# Mutating a minibinder against ThiS

The target was ThiS from Spirochaetota, a small sulfur-carrier protein of thiamine biosynthesis. Its binding site spanned strands and adjoining loops, where hydrophobic side chains lay among charged groups and exposed backbone.

Target sequence: MRLKMNIKVNGEIIEIEENLSLIQFLQNKNIPEKKIIIEKNKTILSDLNAFLKEGDVLEIIRLVGGG

Starting binder, 93 residues: SEEDRIEAIAEEFVEKVRENPDDLEEIREGPVQELADDLRDVVGDDPELDELLEATANAPSKQELTRWFARVLAHLGVESAQEILAELQRIFQ

This is the structural model for those sequences.
Amino acid sequence: MRLKMNIKVNGEIIEIEENLSLIQFLQNKNIPEKKIIIEKNKTILSDLNAFLKEGDVLEIIRLVGGG
Amino acid sequence: SEEDRIEAIAEEFVEKVRENPDDLEEIREGPVQELADDLRDVVGDDPELDELLEATANAPSKQELTRWFARVLAHLGVESAQEILAELQRIFQ
Repeated sequence: MRLKMNIKVNGEIIEIEENLSLIQFLQNKNIPEKKIIIEKNKTILSDLNAFLKEGDVLEIIRLVGGG
Repeated sequence: SEEDRIEAIAEEFVEKVRENPDDLEEIREGPVQELADDLRDVVGDDPELDELLEATANAPSKQELTRWFARVLAHLGVESAQEILAELQRIFQ
């Protein structure tokens, strides 16, 4: 059993499990990691293995033509 | 192909920034303008691209410039966008 935390994704606050990795978050949402660019807290992320923290702000930008 | 030309243009931009990474104004006035001109020649009339390129050219910091450039790459569907951005971020620290 894991505690919950809130993050903001594309302006929407969502509740996720604490200590969830970004890769796992993307997999849970069926978002293909090779077809996006992610900003975390206004910084472009190059390493998608990072763990998410309470209050993280993500902007997920899809590549045109990639869905 | 058009996609290959766009990718090459984006990679060339990063190489130009590598040559002089600390002078943001020079980057906006030189490399960013060359990027915009080259993309315009390949893509043609694209008002959304124009807005993104203008935002890149007016970015007040390396971080903001990278954010707007990322949106240019995403808009154009550049397949290697993640690799190109990782390189730019390493150059900017």

The binder approached with helices 4 and 5. Its Thr66, Ala70, Ala81 and Leu85 covered target Ile37 and Ile44, while its Arg67 and Arg71 paired with target Glu39. Binder Gln63, Ala74, Gln82 and Gln89 made hydrogen bonds to the target's backbone.

All structures and binding effects described here are model predictions, not experimental findings. Each trial mutated the best binder so far, called the baseline.

## Trial 1: Arg71Phe

Arg71Phe fell far short of the baseline in predicted binding. On helix 4, the arginine had formed a salt bridge with target Glu39 and rested against target Ile61. The variant could not be placed reliably on the target. Phenylalanine cannot pair with a carboxylate, and its rigid ring may also have fitted poorly.

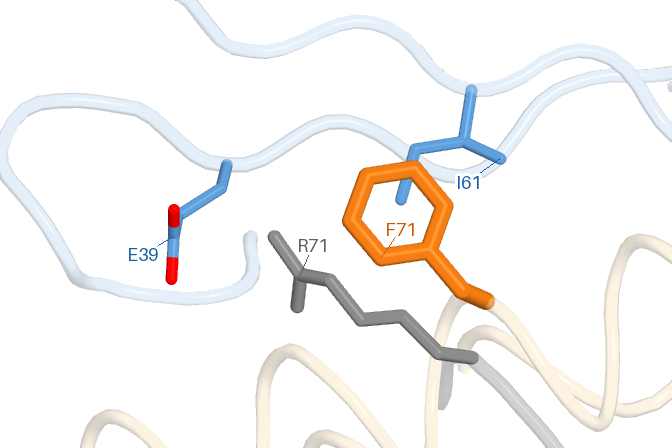
Arg71Phe beside target Glu39 and Ile61, with the old side chain gray, the new one orange and target residues blue. Throughout, dashed lines are the polar contacts of just the one model drawn; the text follows the consensus of the predictions, so the two can differ.

## Trial 2: Arg71Met + His75Tyr + Gln89Leu

With Arg71Met + His75Tyr + Gln89Leu, binding was expected to be severely compromised. No dependable binding arrangement emerged. Binder His75 had only grazed target Val64, whereas Arg71 and Gln89 had made polar contacts. Losing the arginine was a plausible cause, given trial 1, but this variant alone could not separate the mutations.

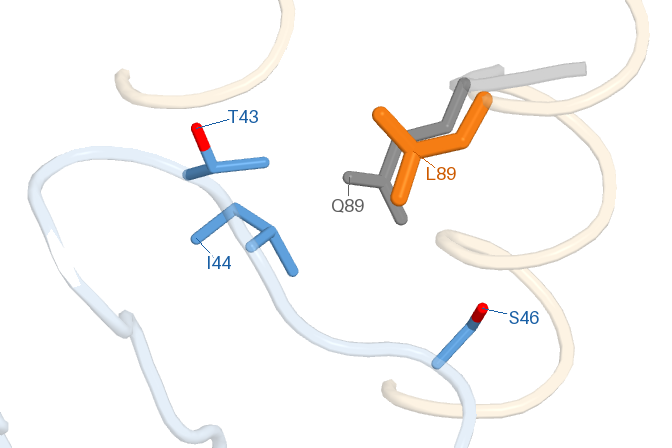
Gln89Leu with target Thr43, Ile44 and Ser46.

## Trial 3: Gln89Leu

According to the prediction, Gln89Leu alone bound about as well as the baseline, which was retained. The helix 5 glutamine had hydrogen-bonded to target Ser46 and the backbone of target Ile44. Leucine kept only the packing against Ile44, and some hydrophobic contacts elsewhere disappeared. Those hydrogen bonds thus seemed dispensable here, turning suspicion in trial 2 toward the other mutations.

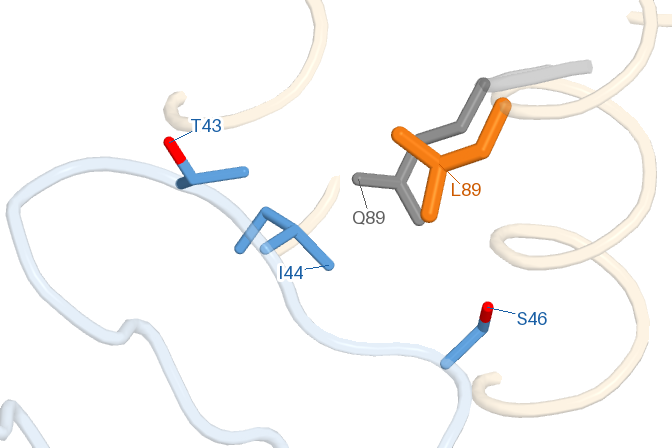
Gln89Leu near target Thr43, Ile44 and Ser46.

## Trial 4: Val78Trp

Introduced into a binder loop, Val78Trp gave a much lower predicted affinity. Valine had just brushed target Leu63, and the tryptophan variant found no convincing position on the target. The loop may have lacked room for a large ring, though the contacts did not establish this.

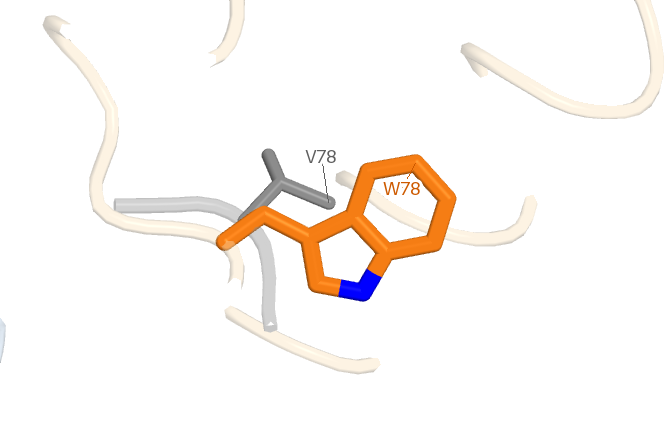
Val78Trp, with no target residue near enough to draw.

## Trial 5: Ala86Tyr

With Ala86Tyr, modelled binding improved, and the variant became the baseline. Alanine on helix 5 had scarcely reached target Ser46, whereas tyrosine lay against both Ile44 and Ser46, probably covering surface that a methyl group could not.

The wider interface shifted too. Binder Glu79 gained a salt bridge to target Lys35, and binder Gln82 bonded to the backbone of target Ile38 and Leu45. Among the losses, binder Gln63 released target Lys42, and binder Ala70 left target Ile44.

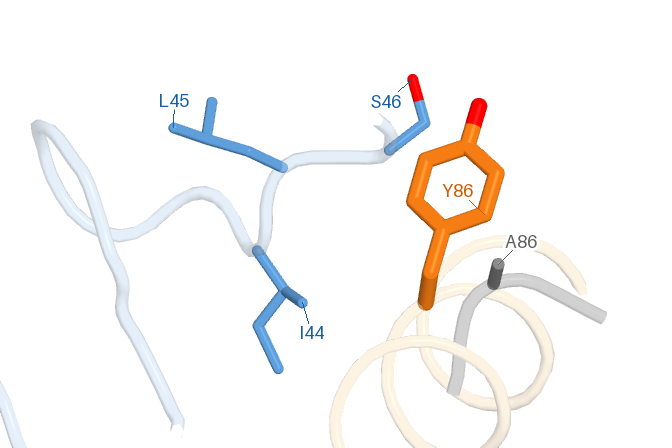
Ala86Tyr with target Ile44, Leu45 and Ser46.

## Trial 6: Leu85Phe + Tyr86Pro + Gln89Arg

The set Leu85Phe + Tyr86Pro + Gln89Arg greatly underperformed the baseline in the prediction. These helix 5 positions had all touched target Ile44, and no reliable complex remained. Proline removed the aromatic ring and tends to disrupt helices, but its share of the loss was not isolated.

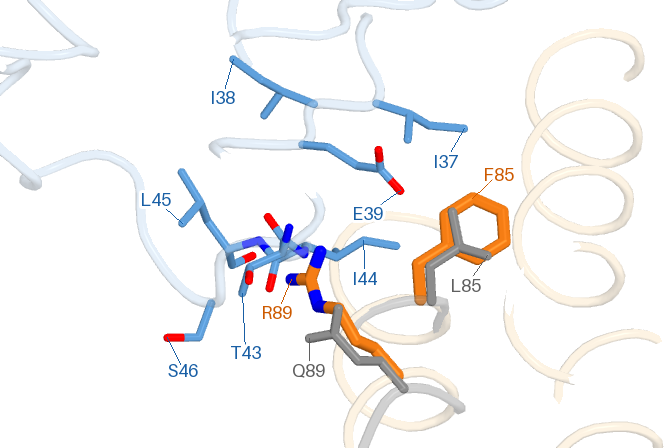
Gln89Arg and Leu85Phe, overlaid on the earlier design's pose, with target Ile37, Ile38, Glu39 and Thr43 through Ser46.

## Trial 7: Glu3Asn + Ala70Phe + Leu73Met

Glu3Asn + Ala70Phe + Leu73Met was expected to weaken binding sharply. On helix 4, Ala70 had sat against target Ile37 and Leu73 had skimmed target Leu63, while binder Glu3 had no lasting contact. The variant's placement was uncertain. Crowding by phenylalanine in an alanine-sized space was one possible explanation.

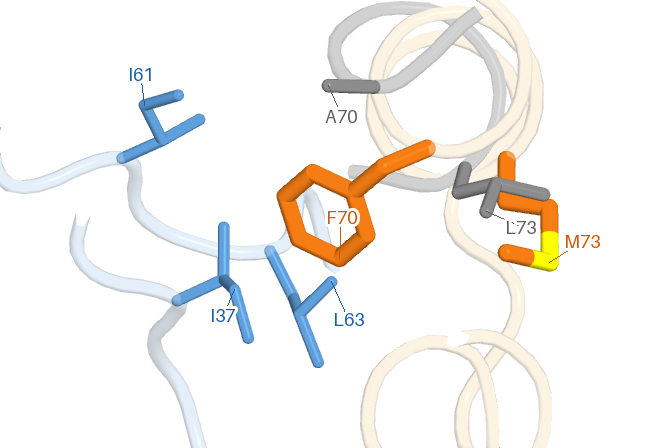
Ala70Phe and Leu73Met with target Ile37, Ile61 and Leu63.

## Trial 8: Gln89Lys

The model had Gln89Lys binding far worse than the baseline. Lysine still touched target Ile44 but lost glutamine's backbone hydrogen bond and its contact with target Thr43. Farther away, binder Ala74 let go of target Leu63 and Val64, and binder Glu79 lost its salt bridge. Since leucine had been tolerated, albeit before Tyr86 arrived, charge or length seemed a likelier cause than the missing hydrogen bond.

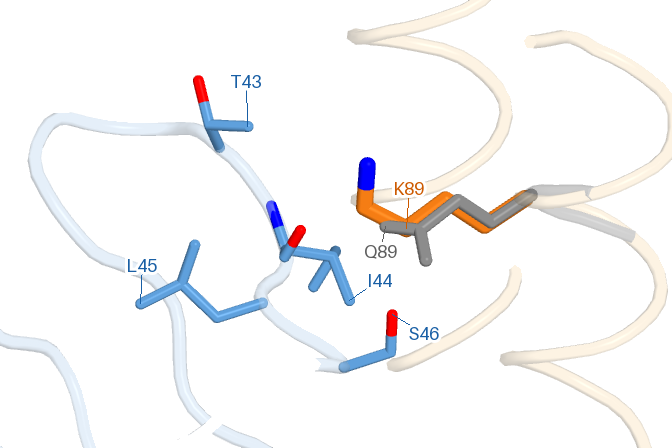
Gln89Lys, with the old binder overlaid on the new pose, beside target Thr43, Ile44, Leu45 and Ser46.

## Trial 9: Glu3Leu

Introduced into helix 1, Glu3Leu roughly conserved predicted affinity and was not carried forward. Neither side chain engaged the target steadily, which probably explained the indifference.

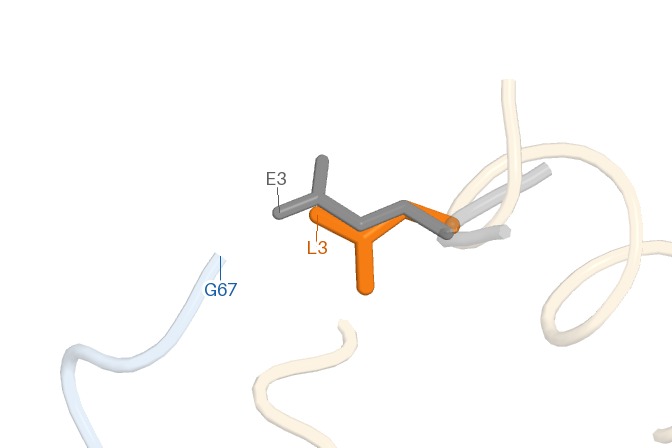
Glu3Leu with target Gly67.

## Trial 10: Pro60Ser

With Pro60Ser, computed binding deteriorated relative to the baseline. Neither residue at this loop position held a target contact, so the interface offered no explanation. Proline's rigidity may have helped position the nearby helix 4.

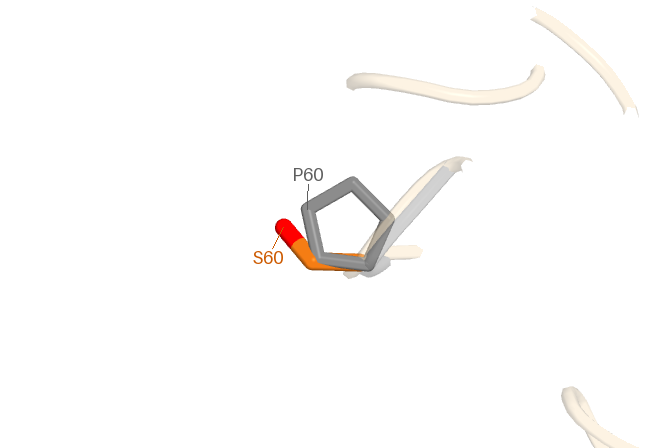
Pro60Ser, with no target residue close enough to show.

## Trial 11: His75Tyr + Gly77Trp + Tyr86His

The set His75Tyr + Gly77Trp + Tyr86His stood far below the baseline in predicted binding. It yielded no trustworthy complex. Binder His75 and Gly77 had lightly touched the target loop around Val64, where larger rings might not fit. Replacing the loop glycine could also have strained the backbone, and histidine might have covered target Ile44 less well than tyrosine.

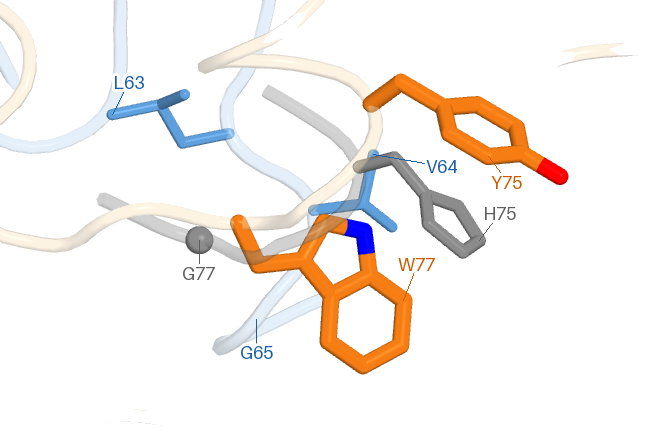
Gly77Trp and His75Tyr with target Leu63, Val64 and Gly65.

## Trial 12: Gln89Arg

On its own, Gln89Arg was expected to compromise binding badly. Glutamine had nestled against target Thr43 and Ile44, but the arginine variant had no well-defined placement. Like lysine, it suggested that a long, positive side chain was unsuitable here. This mutation could have sufficed for the loss in trial 6.

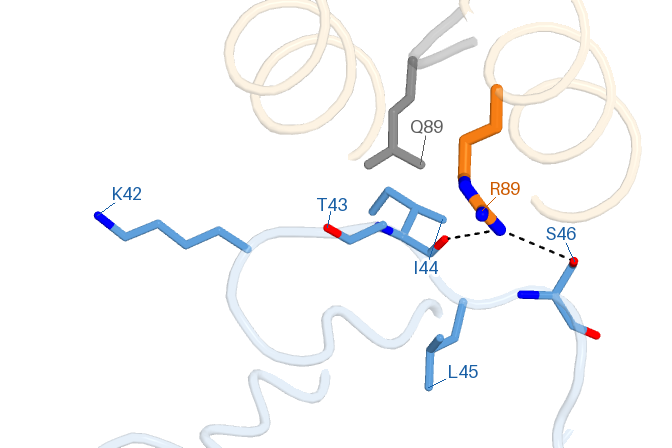
Gln89Arg with target Lys42, Thr43, Ile44, Leu45 and Ser46.

## Trial 13: Gln63Arg

According to the prediction, Gln63Arg bound better than the baseline, and it was kept alongside Tyr86. The helix 4 glutamine had by now no steady partner. Arginine formed a salt bridge with target Glu39 and lay against target Lys42. Its reach and charge, unfavorable at binder position 89, apparently helped where an acidic partner was available.

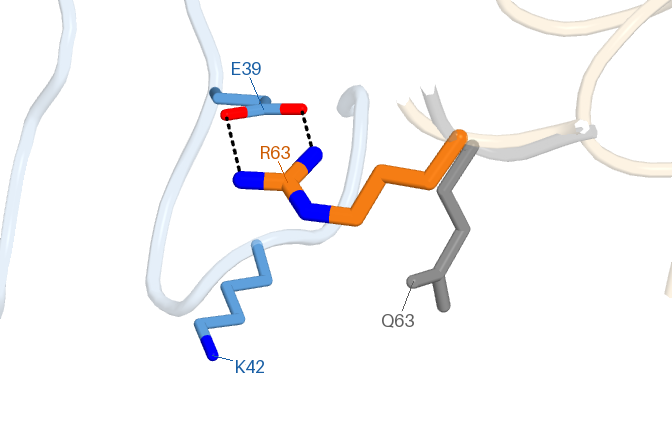
Gln63Arg with target Glu39 and Lys42.

## Trial 14: Asp45Gly + Trp68Lys + His75Leu

Introduced together, Asp45Gly + Trp68Lys + His75Leu improved predicted affinity, and all entered the baseline. Binder positions 45, in a loop, and 68, on helix 4, had no persistent target contact before or after. Leu75 grazed target Val64 as histidine had. Binder Arg71 regained its packing against target Ile61, suggesting an indirect adjustment that could not be credited to any single mutation.

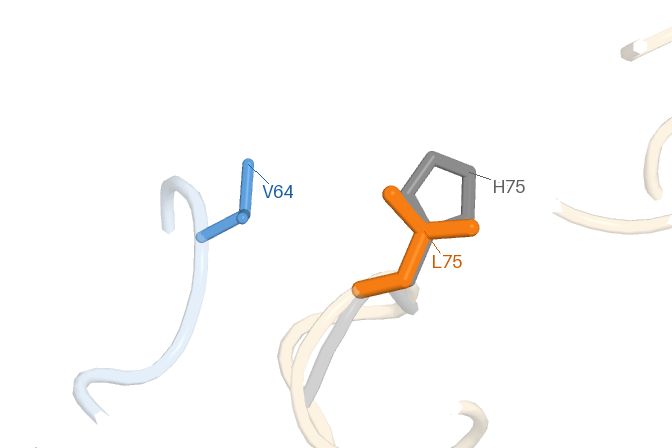
His75Leu with target Val64.

## Trial 15: Leu75Ala

With Leu75Ala, modelled binding held about steady, and the baseline kept leucine. Both residues made only glancing contact with target Val64, so leucine's bulk was probably not needed for the preceding gain.

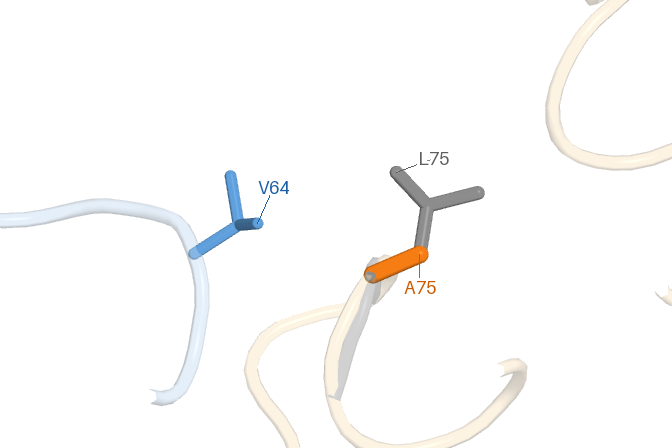
Leu75Ala with target Val64.

## Trial 16: Arg63Ile

Arg63Ile trailed the baseline by a wide margin in predicted binding. Arginine had paired with target Glu39, leaned on target Lys42 and hydrogen-bonded to that lysine's backbone. Isoleucine kept none of this, presumably because it was too short and lacked a polar tip.

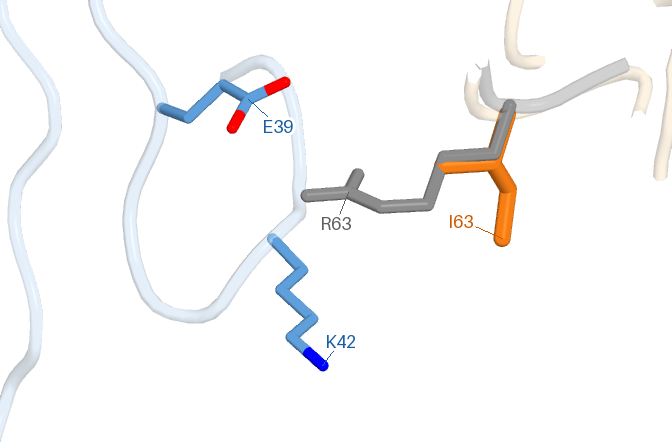
Arg63Ile with target Glu39 and Lys42.

## Trial 17: Arg63Gln + Leu73Trp + Ala81Met

With Arg63Gln + Leu73Trp + Ala81Met, binding was expected to be much weaker. Glutamine preserved the contacts with target Lys42 but not the salt bridge. Tryptophan, like leucine, only skimmed target Leu63, and methionine on helix 5 lost alanine's contact with target Ile37. Binder Gln82 also lost its backbone bonds, while binder Arg67 came close to the like-charged target Lys42. Any of these changes could have contributed.

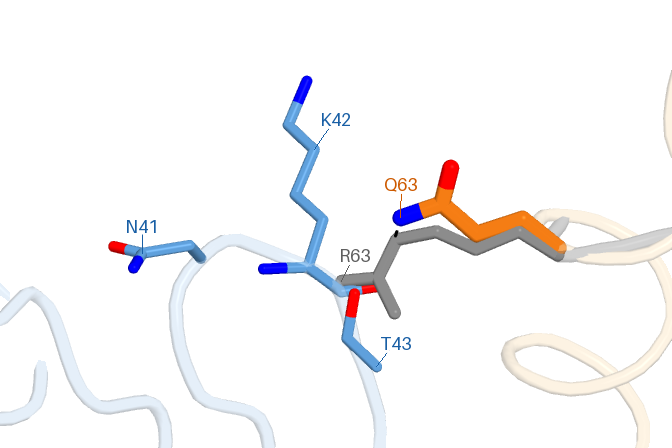
Arg63Gln, with the old binder overlaid on the new pose, beside target Asn41, Lys42 and Thr43.

## The final design

The best design came from trial 14. It carried Asp45Gly + Gln63Arg + Trp68Lys + His75Leu + Ala86Tyr and was predicted to bind far better than the start, with a confidently modelled interface.

Final sequence: SEEDRIEAIAEEFVEKVRENPDDLEEIREGPVQELADDLRDVVGGDPELDELLEATANAPSKRELTRKFARVLALLGVESAQEILYELQRIFQ

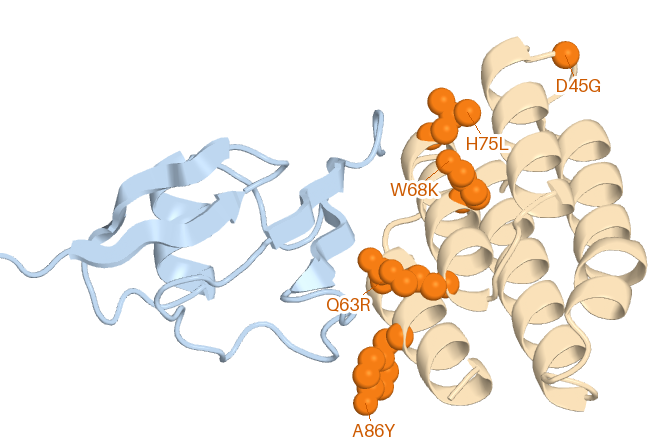
The final complex, with the target pale blue, the binder pale orange and side chains that differ from the start as orange spheres.

## What ThiS wants from a binder

On helix 4, the predictions favored arginines: binder Arg63 and Arg67 paired with target Glu39, and binder Arg71 lay against target Ile61. Over target Ile37 and Ile44, the preferred binder combined small Ala70 and Ala81 with hydrophobic Leu85 and aromatic Tyr86. Around that patch, binder Ala74, Gln82 and Gln89 bonded to target backbone, and binder Glu79 met target Lys35.

Within the binder, the predictions argued against hydrophobic replacements for Arg63 or Arg71, positive charge at position 89, tryptophan at 78 and serine in place of Pro60. Extra bulk at 70, 77 or 81 was also suspect, although it was tested only alongside other mutations.